Shaping a minibinder against the CID domain of human Pcf11

The site on the CID domain of human pre-mRNA cleavage complex 2 protein Pcf11 posed a problem of mixed chemistry. Its helices displayed proline, methionine, isoleucine and leucine among charged and polar side chains, so a binder had to cover an oily patch while leaving the neighbouring groups access to water or a polar partner.

Target sequence: AREDACRDYQSSLEDLTFNSKPHINMLTILAEENLPFAKEIVSLIEAQTAKAPSSEKLPVMYLMDSIVKNVGREYLTAFTKNLVATFICVFEKVDENTRKSLFKLRSTWDEIFPLKKLYALDVRVNSLD

Starting minibinder, 63 residues: MIKKKLKKYKKKLKKFAEKYKRYNNGSSSRDYEIFVRLYFKKYPEELKKIFVKEFDDLLEELQ

All structures and binding effects described here were computed, not measured in a laboratory.

In the starting model, the binder's first helix lay along target N25, I29, E32 and E33, and its second covered target P22, H23, M26 and L30. Each mutant was made from, and compared with, the working design, meaning the best sequence up to that point. Swap positions always refer to the binder.

If the binder took on Y to L at position 23, its predicted engagement with the target was preserved. On the first helix, tyrosine had rested against target T28, I29 and N70 and hydrogen-bonded to target E32. Leucine lost that bond but kept the packing and added target N25, perhaps an even trade. The swap was not kept.

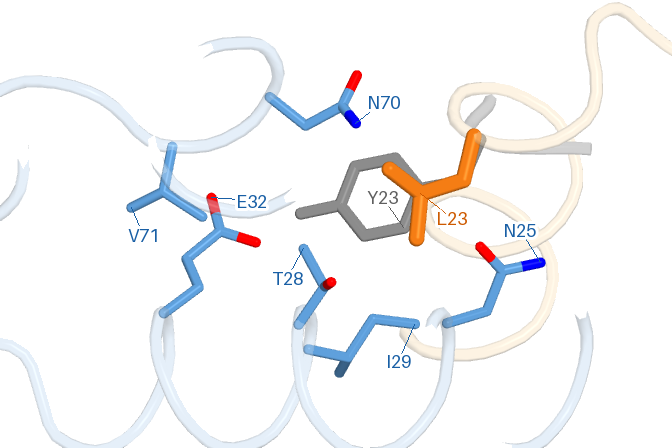
Y to L at position 23, with the old side chain gray, the new one orange and target residues, including T28, I29 and E32, blue. In every panel, a dashed line is a polar contact in that particular model; the description keeps to bonds found in a majority of the models.

For predicted binding, N to W at position 24 together with K to H at position 42 was inconsequential. These loop residues gave up a hydrogen bond to target K21 and a salt bridge to target D8, respectively, and their replacements only grazed the surface. New hydrogen bonds, from binder Y20 to target E32 and from the binder Y23 backbone to target K21, may have compensated. Neither swap was retained.

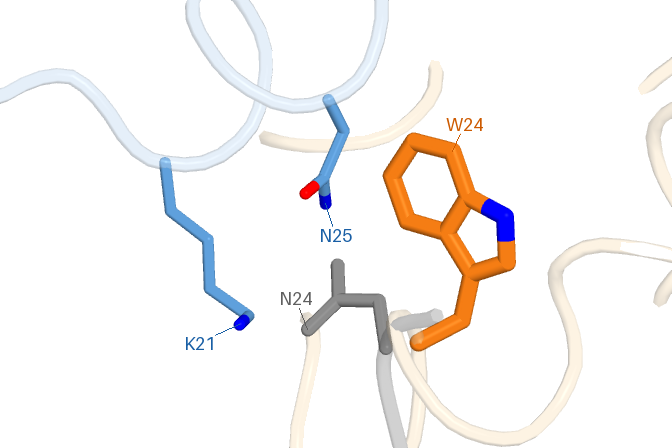
N to W at position 24, beside target K21 and N25.

The next mutant carried L to Q at position 38, and computed binding was diminished. Leucine on the second helix had leaned against target H23. Glutamine yielded no reliable structure, but its polar amide plausibly suited that spot less than a hydrocarbon did. Leucine stayed.

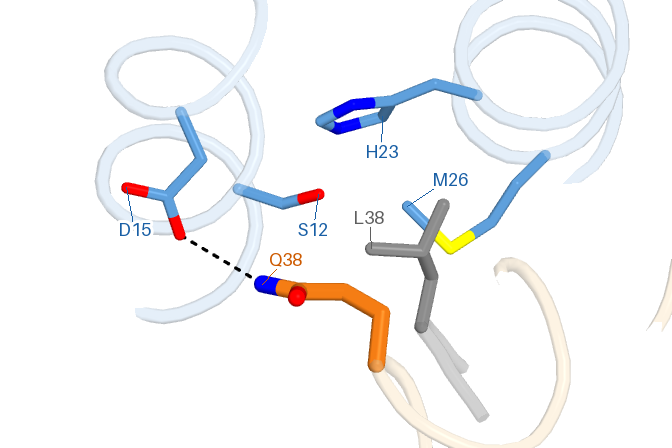
L to Q at position 38, near target H23 and M26.

With K to H at position 12, the binder was predicted to underperform the working design. This first-helix lysine had only brushed target E33, and the mutant could not be placed with confidence, so the contacts did not explain the loss. The swap was dropped.

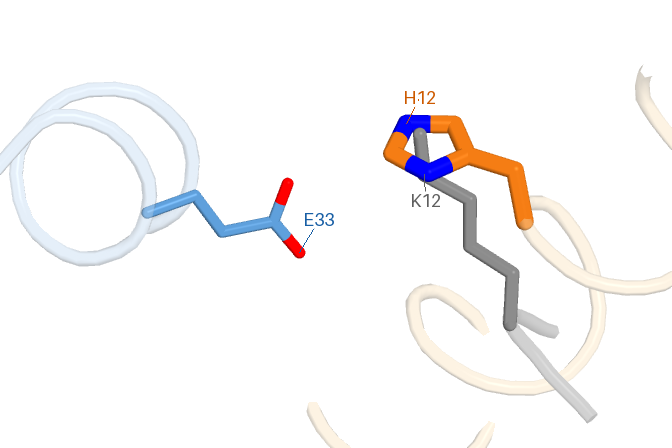
K to H at position 12, with target E33.

With I to E at position 34, the binder plausibly bound about the same, according to the calculations. Both side chains reached from the second helix to target P22, suggesting that glutamate's methylene groups could stand in for isoleucine against the proline ring. The working design was unchanged.

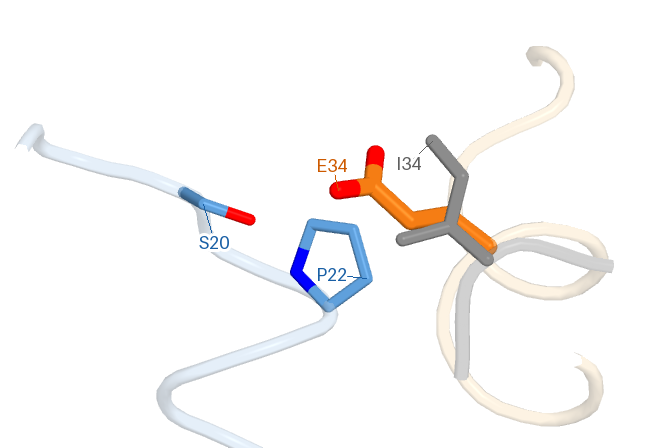
I to E at position 34, beside target S20 and P22.

With K to N at position 41, the modelled binder held the target less firmly. The loop lysine had made a hydrogen bond to target S11 and a salt bridge to target D15. No dependable structure emerged, but a short, neutral asparagine would probably lack the reach and charge for that role. Lysine was retained.

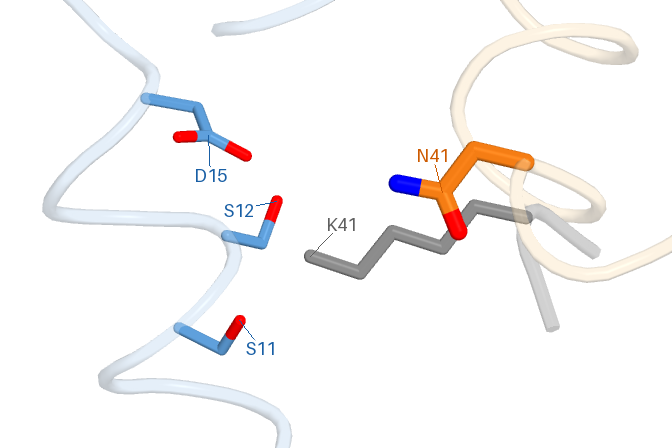
K to N at position 41, with target S11, S12 and D15.

When the binder took on Y to T at position 23, its expected engagement was about the same. The mutant's placement was uncertain, leaving the fate of tyrosine's contacts with target T28, I29, E32 and N70 unknown. The result again suggested that the aromatic ring was dispensable, but threonine was not adopted.

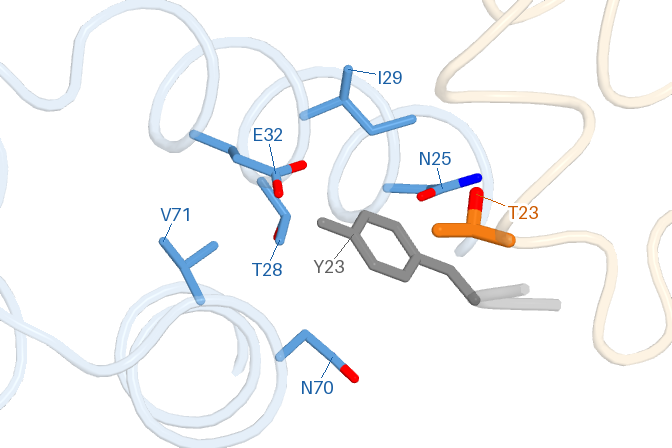
Y to T at position 23, among target T28, I29, E32 and N70.

For computed binding, F to W at position 16 combined with I to V at position 34 was slightly harmful. Phenylalanine on the first helix had lain against target I29 and E33, and isoleucine against target P22. One side chain grew while the other shrank, and without a trustworthy structure or separate mutants, neither could be blamed. Both swaps were discarded.

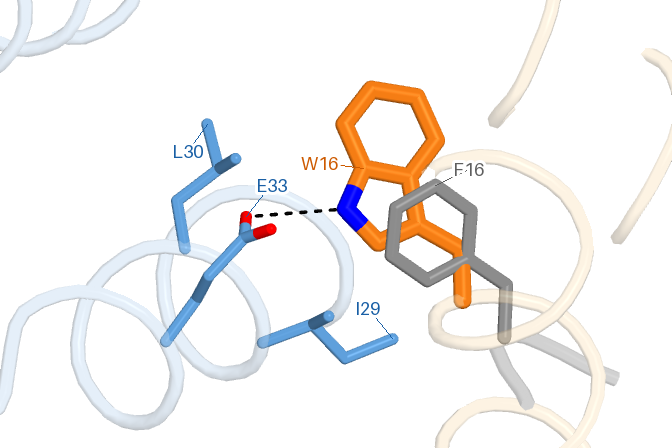
F to W at position 16, near target I29, L30 and E33.

Another mutant carried K to N at position 12, and predicted binding was unaffected. Asparagine lost the faint contact with target E33, while binder K15 and K19 formed salt bridges to that glutamate. Lost charge alone therefore seemed a poor explanation for the histidine result. The swap was not carried forward.

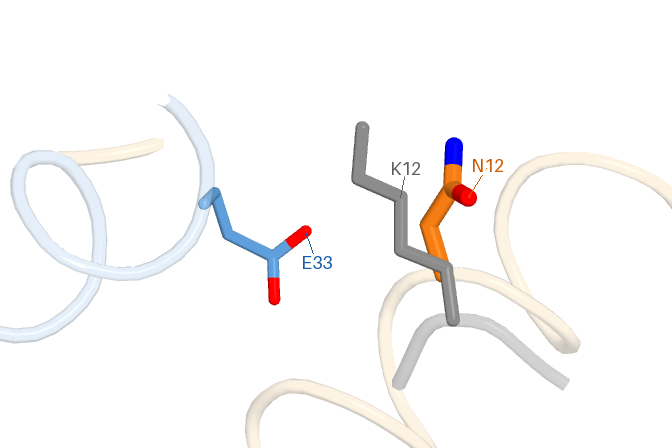
K to N at position 12, with target E33.

With I to M at position 34, the binder was predicted to fall behind the working design. Isoleucine had sat against target P22, but methionine's position could not be reliably modelled. Since glutamate had been tolerated, loss of branching alone was an unlikely cause, and the reason remained open. Isoleucine stayed.

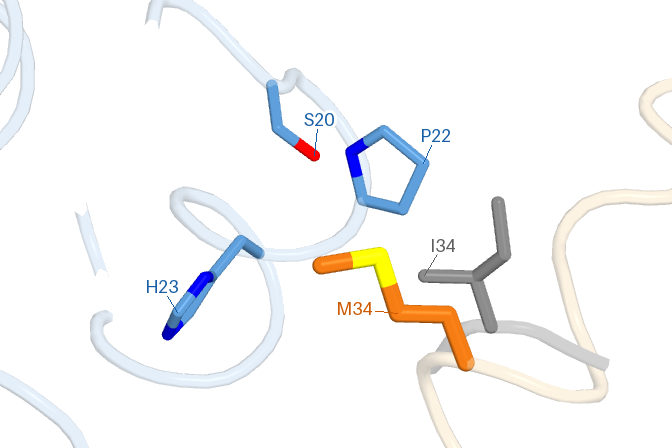
I to M at position 34, near target S20, P22 and H23.

With F to L at position 16, the binder bound far better in the calculations. Leucine kept the contact with target I29 but withdrew from target E33. Binder Y39 now lay against that glutamate and hydrogen-bonded to it, and binder K41 gained a hydrogen bond to target S12. The smaller side chain may have cleared room for a better partner to reach the carboxylate. This mutant became the working design.

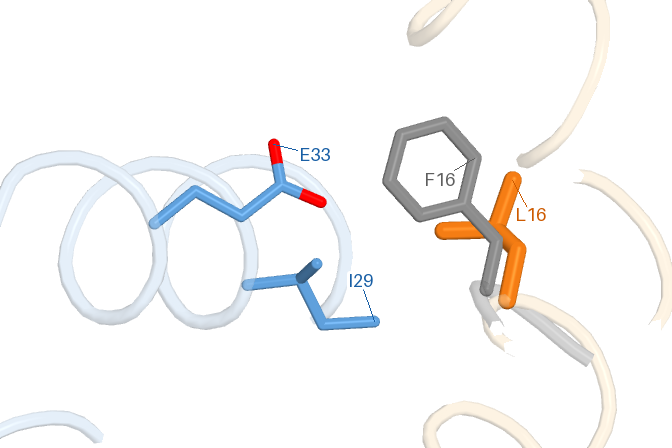
F to L at position 16, with target I29 and E33.

With K to Y at position 19 and K to L at position 42, the modelled binder held the target about as firmly. Salt bridges to target E33 and D8 disappeared, but the first-helix tyrosine spread across target I29, E32 and E33, and the loop leucine rested against target D8. Packing may have offset the lost charge pairs. Neither swap was kept.

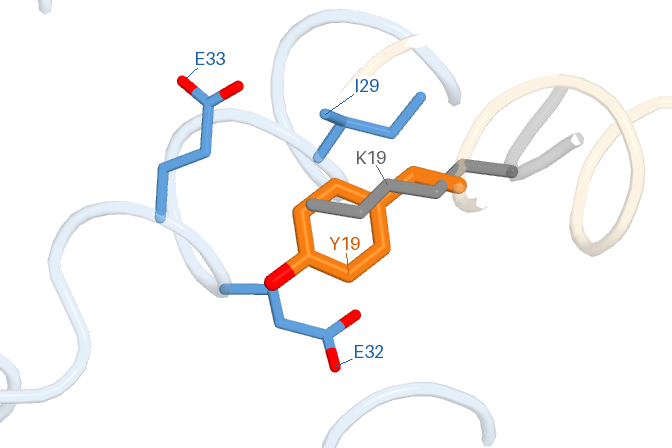
K to Y at position 19, beside target I29, E32 and E33.

When the binder took on N to H at position 24, its expected engagement was preserved. In the working design, asparagine only skimmed target N25, whereas histidine hydrogen-bonded to it and also met target K21. Losses elsewhere, including binder L16's contact with target I29, may have cancelled the gain. Histidine was not adopted.

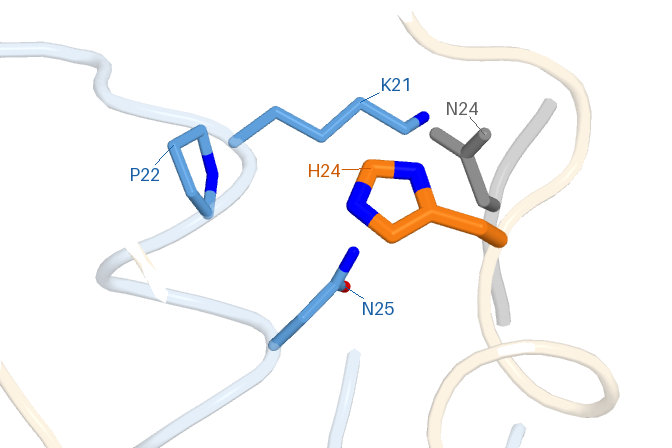
N to H at position 24, near target K21, P22 and N25.

For predicted binding, Y to L at position 23 together with F to N at position 35 was severely harmful. No credible structure resulted. Phenylalanine on the second helix had covered target N25, M26 and I29, and a small, polar asparagine would probably leave that largely oily patch poorly matched, though this mutant alone could not separate the swaps. The pair was rejected.

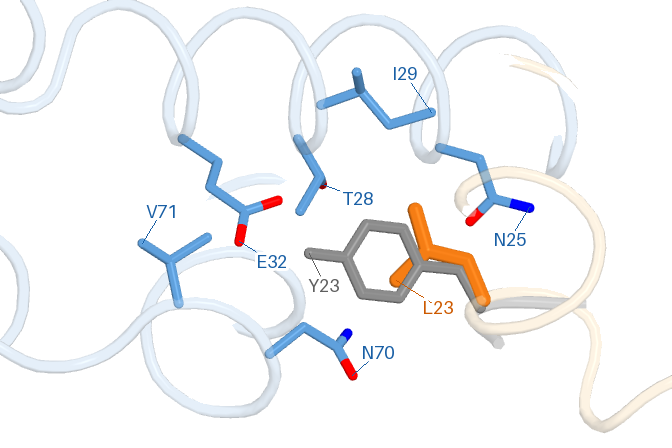
Y to L at position 23, with target N25, T28, I29 and N70.

The next mutant carried Y to L at position 23 alone, and computed binding was enhanced. Leucine again exchanged the hydrogen bond to target E32 for packing against target N25, while keeping target T28, I29 and N70. These contacts did not explain why a formerly neutral swap helped once position 16 held leucine. The result did point to asparagine 35 as the cause of the preceding loss. Leucine 23 joined the working design.

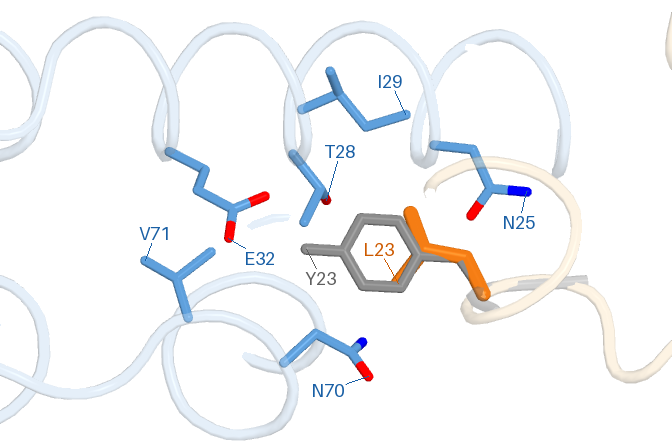
Y to L at position 23, beside target N25, I29, E32 and N70.

With L to I at position 16 and N to D at position 24, the binder was predicted to outbind the working design. Aspartate turned a glancing contact with target K21 into packing and a salt bridge, a natural match of opposite charges. Isoleucine only brushed target I29 and E33, while binder Y20 settled against target N25 and I29 and hydrogen-bonded to the former. Neither swap could be credited alone, and both were kept.

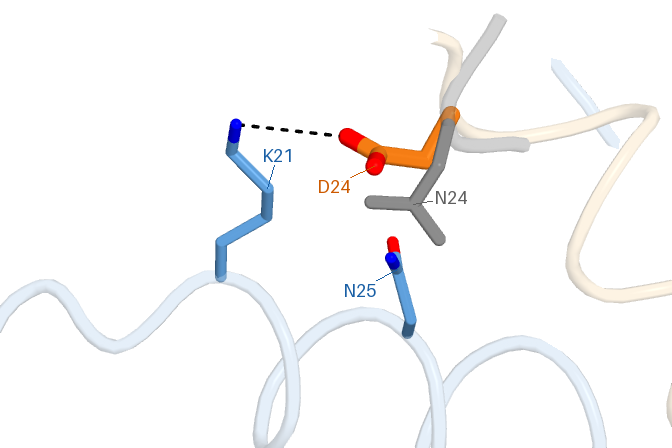
N to D at position 24, with target K21 and N25.

This last mutant was the best overall, with far better predicted binding than the start. It carried F to I at position 16, Y to L at position 23 and N to D at position 24.

Final minibinder: MIKKKLKKYKKKLKKIAEKYKRLDNGSSSRDYEIFVRLYFKKYPEELKKIFVKEFDDLLEELQ

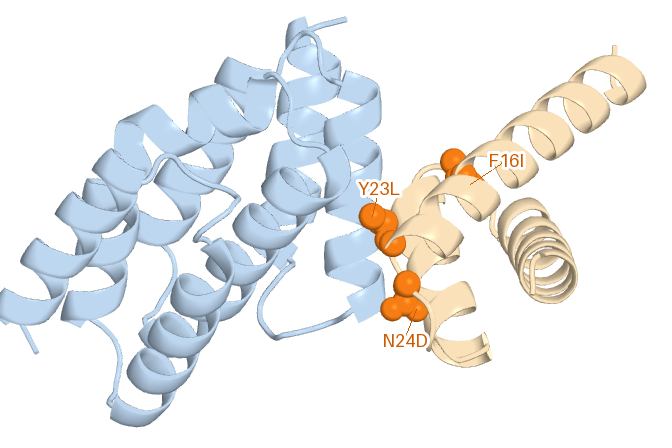
The whole final complex, with the target pale blue, the binder pale orange and the side chains that differ from the start as orange spheres.

The predictions favored a hydrophobic centre, with binder L23 and F35 over target I29, L38 against target H23 and M26, and Y39 across target M26 and L30. Binder Y20 and Y39 combined packing with hydrogen bonds to target N25 and E33, respectively. Position 16 did best with a medium-sized aliphatic side chain, while position 34 accepted isoleucine or glutamate against target P22.

Around the rim, the best model paired binder K19, R22 and K42 with target E33, E32 and D8, set binder D24 against target K21, and extended binder K41 to target S11 and S12, although the charges at 19 and 42 appeared replaceable. The predictions argued against an aromatic ring at binder position 16, polar amides at 35 or 38, asparagine at 41, methionine at 34 and histidine at 12.